A minibinder against an immunity MXAN-0049 protein

The target was an immunity MXAN-0049 domain-containing protein from Gammaproteobacteria, possibly a single domain of it. Its site combined strands and loops bearing aromatic, polar and charged side chains. The binder had 65 residues and three helices.

Target sequence: MNLSIITENYFTSKVNLTPVDHRESLYSTNNYYPTSAKYPIVWEDLEGGSIKNVSPIVDSGDLSVSEEFAEKVMSFDPYGVEFYPSKLKLYDGNIEKRYLLAVNNVIDVIDESKSDIEISPRSGKKIVHSLYISEDKLKNIPLNKRVVFRVSGIETAMFFCEELFDVVAFESKFNGLRKSKFNIKDIAPKF

Starting binder: SVKRFIEKLQQKVNRASDDDLDQVIVIAISLIEEAIEEVEKGGDKDKRKFLKQLENFEEQLKSQL

All structures and binding effects here were computed, not measured. Each round made replacements in the parent sequence, the best design up to that point.

In round 1, the variant with Arg15 to Val and Ala16 to Leu had lower predicted affinity than the parent sequence. In helix 1, Arg15 had formed a salt bridge with target Asp62 and hydrogen bonds with target Ser25 and Ser60. Short, uncharged valine supplied none of these, and Leu16 packing on target Tyr27 apparently could not compensate.

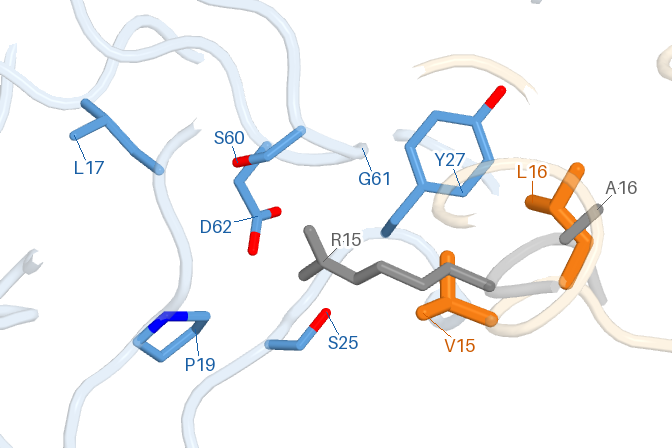
Arg15 to Val and Ala16 to Leu near target Tyr27, Ser60 and Asp62, with old side chains gray, new ones orange and target residues blue. Here and below, any dashes link polar atoms that lie close in one sampled model; a bond that most other predictions lack is treated as absent in the text.

Round 2 tested Leu21 to Phe and Ala35 to Tyr, and predicted binding was judged equivalent. Both sat in helix 2, where the larger rings found no new partners: position 21 still only grazed target Arg122, and position 35 still rested against target Phe11.

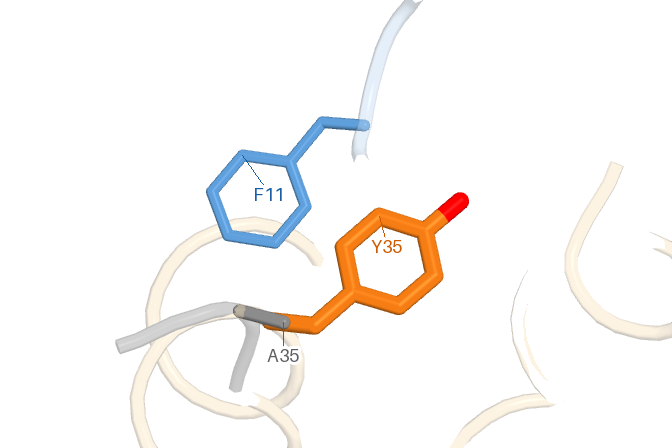
Ala35 to Tyr beside target Phe11.

With Phe5 to Tyr, Ala16 to Val and Leu65 to Ala in round 3, modelled association seemed to hold. In the binder's opening loop, Tyr5 kept target Tyr10 but lost Phe11. Val16 gained packing on target Tyr27, while Ala65 gave up only a marginal contact.

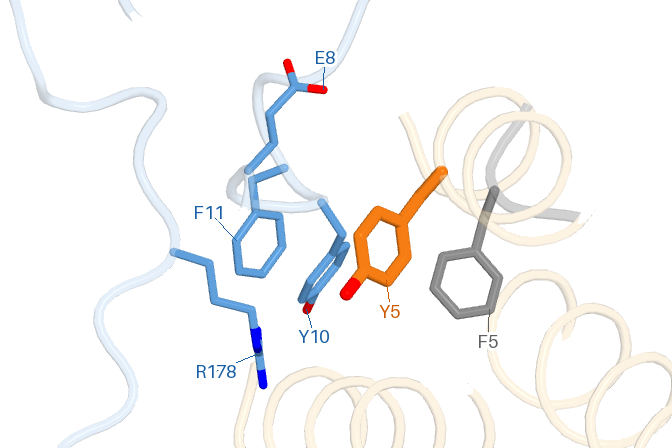
Phe5 to Tyr near target Tyr10 and Phe11.

In round 4, Arg4 to Leu and Lys8 to Ala were predicted to make a tighter binder, and this became the parent sequence. Leu4 still packed on target Lys14 and gained a backbone hydrogen bond to target Asn16, while Ala8 stayed against target Tyr10. Salt bridges to target Glu8, Asp45 and Glu47 disappeared, suggesting that these charge pairs mattered less than a close fit.

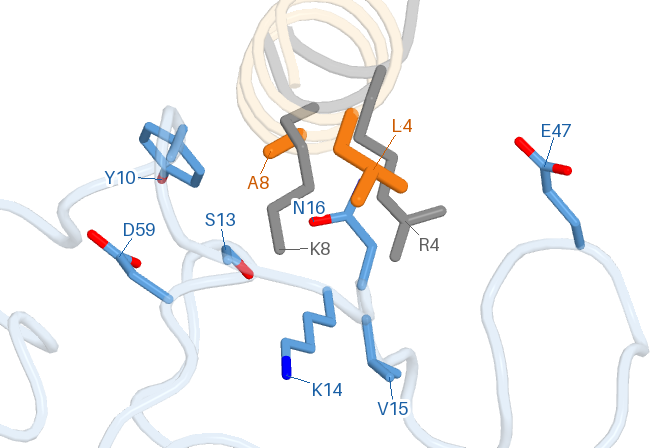
Arg4 to Leu and Lys8 to Ala near target Tyr10, Lys14 and Asn16.

Round 5's variant, Leu4 to Met, Ala16 to Gln and Leu31 to Asn, was expected to bind less tightly than the parent sequence. Met4 lacked the bond to target Asn16, Gln16 found no stable partner, and polar Asn31 lost leucine's packing on target Thr7. Binder Gln11 also lost hydrogen bonds, so the cause could not be singled out.

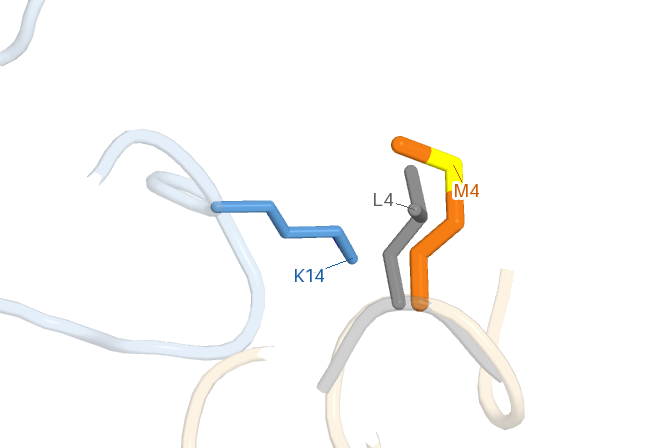
Leu4 to Met beside target Lys14, with the old binder overlaid on the new pose.

Lys12 to Tyr and Asp19 to Tyr, in round 6, decreased predicted affinity. Tyr12 reached target Tyr27 but gave up lysine's salt bridge with target Asp59, while position 19 stayed against target Lys125. The acidic patch facing helix 1 probably preferred a positive charge to a ring.

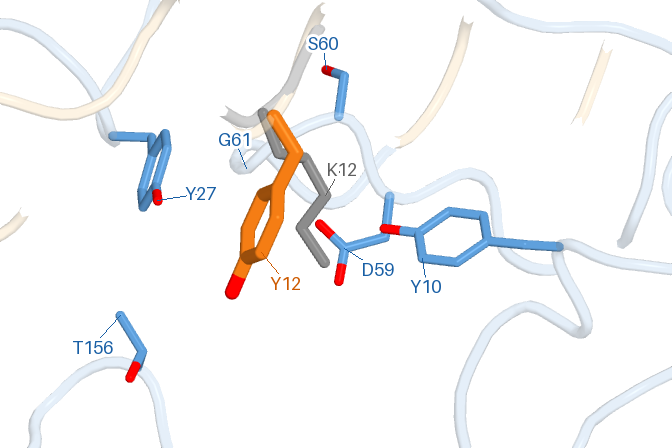
Lys12 to Tyr near target Tyr27, Asp59 and Gly61.

Round 7 compared Asp20 to Leu, Ile27 to Val and Ala35 to Leu with the parent sequence, and computed binding was worse. Leu20 traded target Thr156 for Asn30, the shorter Val27 lost target Ile154, and Leu35 stayed on target Phe11. Binder Arg15 also lost its salt bridge, so the cost may have extended beyond helix 2.

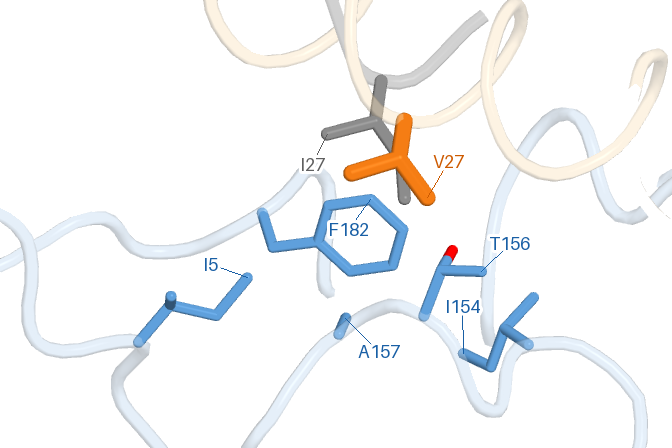
Ile27 to Val near target Ile154 and Phe182.

With Phe5 to Leu and Leu65 to Tyr in round 8, predicted association appeared unchanged. Leu5 preserved packing on target Tyr10. At the binder's tail, Tyr65 hydrogen-bonded to target Glu118 and His129, but contacts lost along helix 2 may have offset this.

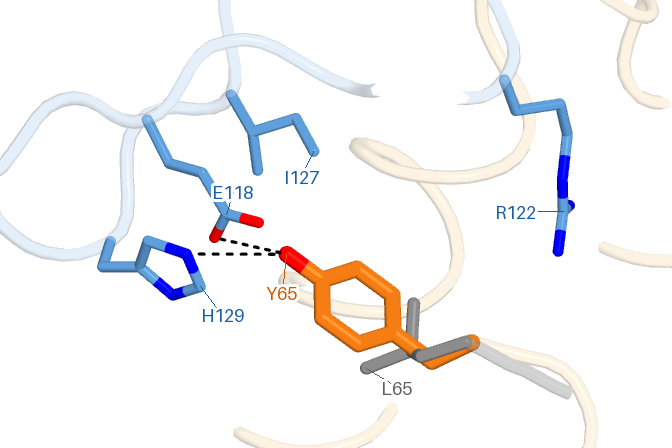
Leu65 to Tyr near target Glu118, Ile127 and His129.

In round 9, Glu7 to Ser, Ile27 to Tyr and Glu38 to Met likely tightened modelled binding, and all were carried forward. Ser7 turned a like-charge encounter with target Glu47 into a hydrogen bond. Tyr27 moved from target Ile154 and Phe182 to Lys190 and Phe191, and Met38 exchanged a salt bridge with target Arg178 for packing on Phe11. Relieved repulsion and new nonpolar packing could both have helped.

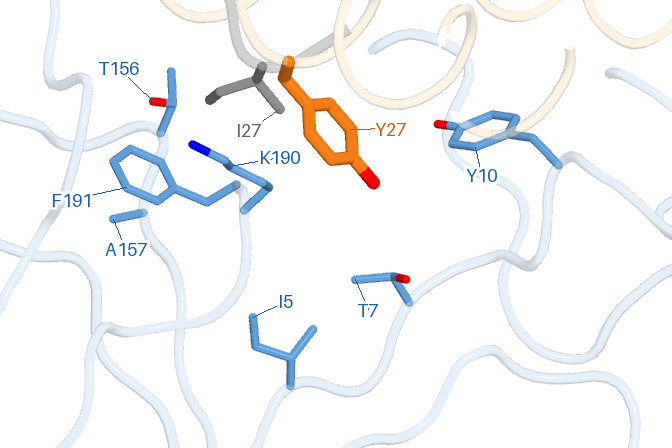
Ile27 to Tyr near target Lys190 and Phe191.

Round 10's variant, Gln23 to Ser, Glu34 to Val and Leu65 to Glu, was predicted to bind far less tightly. Ser23 seemed too small to retain glutamine's packing or its hydrogen bond to target Val128. Val34 could not form the salt bridge with target Arg178, Glu65 lost a backbone bond to target Arg122, and the binder shifted position.

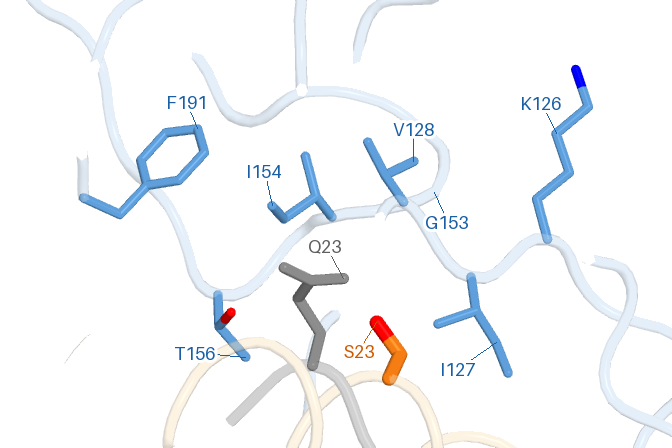
Gln23 to Ser near target Val128, Ile154 and Phe191.

In round 11, Gln11 to Glu and Ala35 to Val sharply decreased predicted affinity. Val35 kept its contact with target Phe11, but Glu11 lost the hydrogen bond to the backbone of target Leu17. Glutamine's amide can donate such a bond and a carboxylate cannot, which may explain much of the drop.

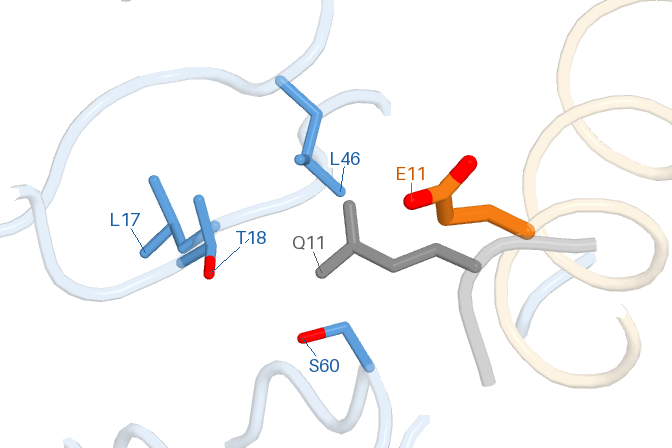
Gln11 to Glu near target Leu17, Leu46 and Ser60.

Round 12 tried Phe5 to Leu, Gln23 to Val and Tyr27 to Glu, and modelled binding was judged worse. Leu5 kept phenylalanine's partners. Val23 and Glu27, however, both left target Phe191 and contacted only Thr156, suggesting that helix 2 needed more bulk here.

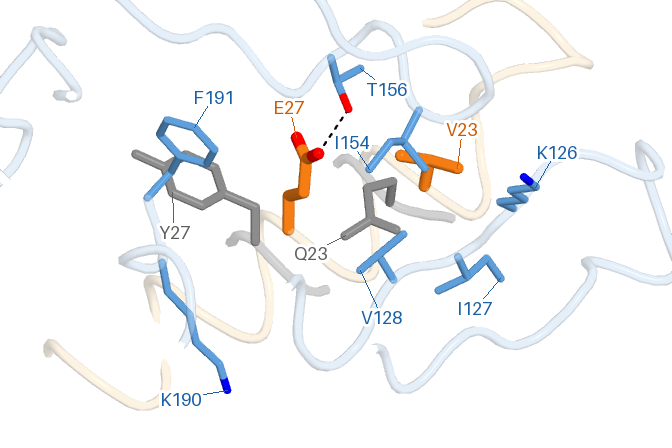
Gln23 to Val and Tyr27 to Glu near target Ile154, Thr156 and Phe191.

With Leu9 to Ala and Val26 to Phe in round 13, predicted association deteriorated greatly. Ala9 no longer reached target Tyr10. Phe26 added packing on target Ile127 and His129, but binder Gln23 and Glu34 each lost a contact. Either missing bulk in helix 1 or crowding in helix 2 could have been responsible.

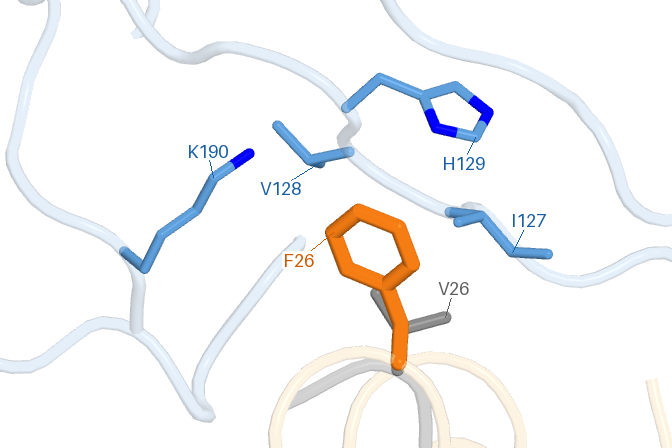
Val26 to Phe near target Ile127 and His129.

In round 14, Phe5 to Asn and Gln23 to Leu gave what was expected to be a tighter binder, which became the parent sequence. Asn5 hydrogen-bonded to the backbone of target Tyr10, Ser13 and Val15, engaging polar groups that phenylalanine had not. Leu23 gave up the bond to target Val128 but lay along the target loop from Gly153 to Thr156, perhaps filling space that serine and valine could not. Neither replacement was tested alone.

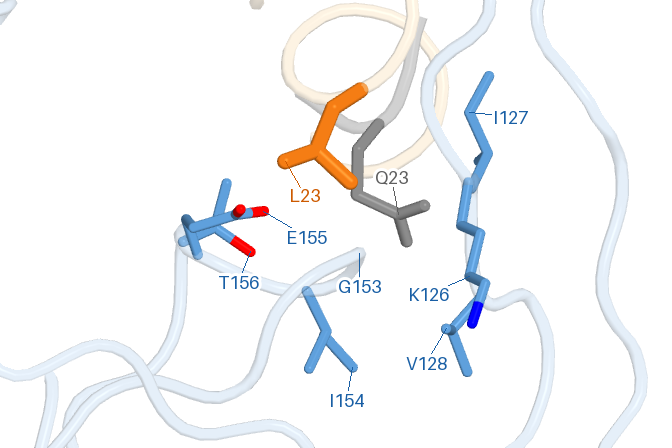
Gln23 to Leu near target Val128 and the Gly153 to Thr156 loop.

Round 15's variant, Ser7 to Gly and Gln11 to Asp, had much weaker computed binding than the parent sequence. Gly7 lacked the hydroxyl that had bonded to target Glu47, and glycine also tends to destabilize helices. Asp11 kept a bond to target Asn16 but, like Glu11 earlier, lost the one to Leu17.

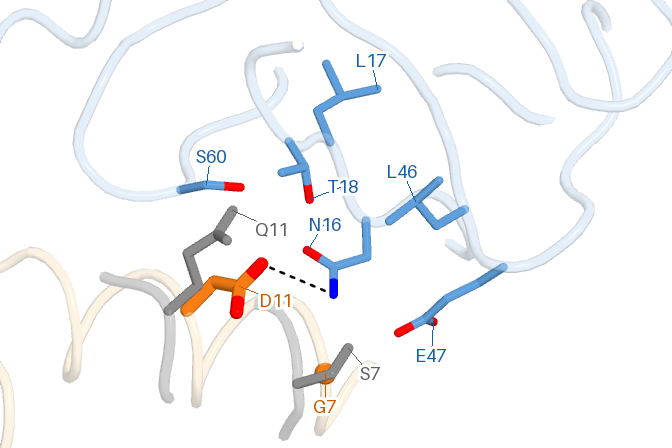
Gln11 to Asp and Ser7 to Gly near target Asn16, Leu17 and Glu47.

Val24 to Ile, Glu34 to Asp and Leu65 to Ser, in round 16, greatly decreased predicted affinity. No reliable pose emerged, so contacts could not explain the result. Val24 and Leu65 had only brushed the target, whereas Glu34 had paired with target Arg178, possibly beyond aspartate's shorter reach.

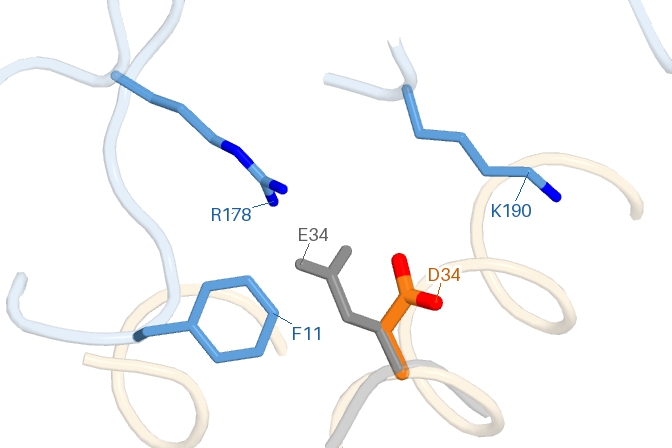
Glu34 to Asp near target Phe11 and Arg178, with the variant overlaid on the earlier pose.

The best design came from round 14 and combined the replacements of rounds 4, 9 and 14. It was predicted to bind far better than the start, with a confidently modelled interface.

Best binder: SVKLNISALQQKVNRASDDDLDLVIVYAISLIEEAIEMVEKGGDKDKRKFLKQLENFEEQLKSQL

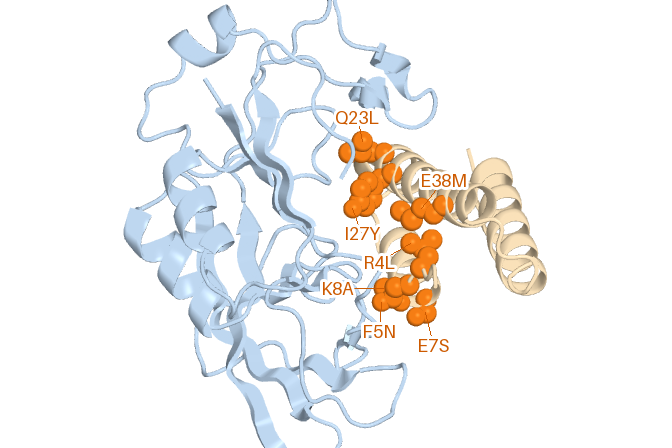
The final complex, with the target pale blue, the binder pale orange and side chains differing from the start as orange spheres.

The predictions favored nonpolar cover for target Tyr10 and Phe11, supplied by binder Leu4, Ala8, Leu9, Leu31 and Met38. Beside this they favored small or neutral hydrogen-bonding side chains: Asn5 for the target's loop backbone, Ser7 for its Glu47, and Gln11 for its Leu17. Binder Lys12 and Arg15 matched target Asp59 and Asp62, while binder Glu34 and the untested Asp22 matched target Arg178 and Arg122. Helix 2 did best with leucine at 23 and tyrosine at 27, against target Thr156 and the nearby nonpolar surface.

Because replacements always came in groups, individual preferences remained inferences. The predictions argued against an acid at binder position 11, removing the positive charges at 12 and 15, shortening 23, 27 or 34, and pairing a smaller 9 with a bulkier 26. Extra bulk at 21, 35 or 65 brought no evident gain.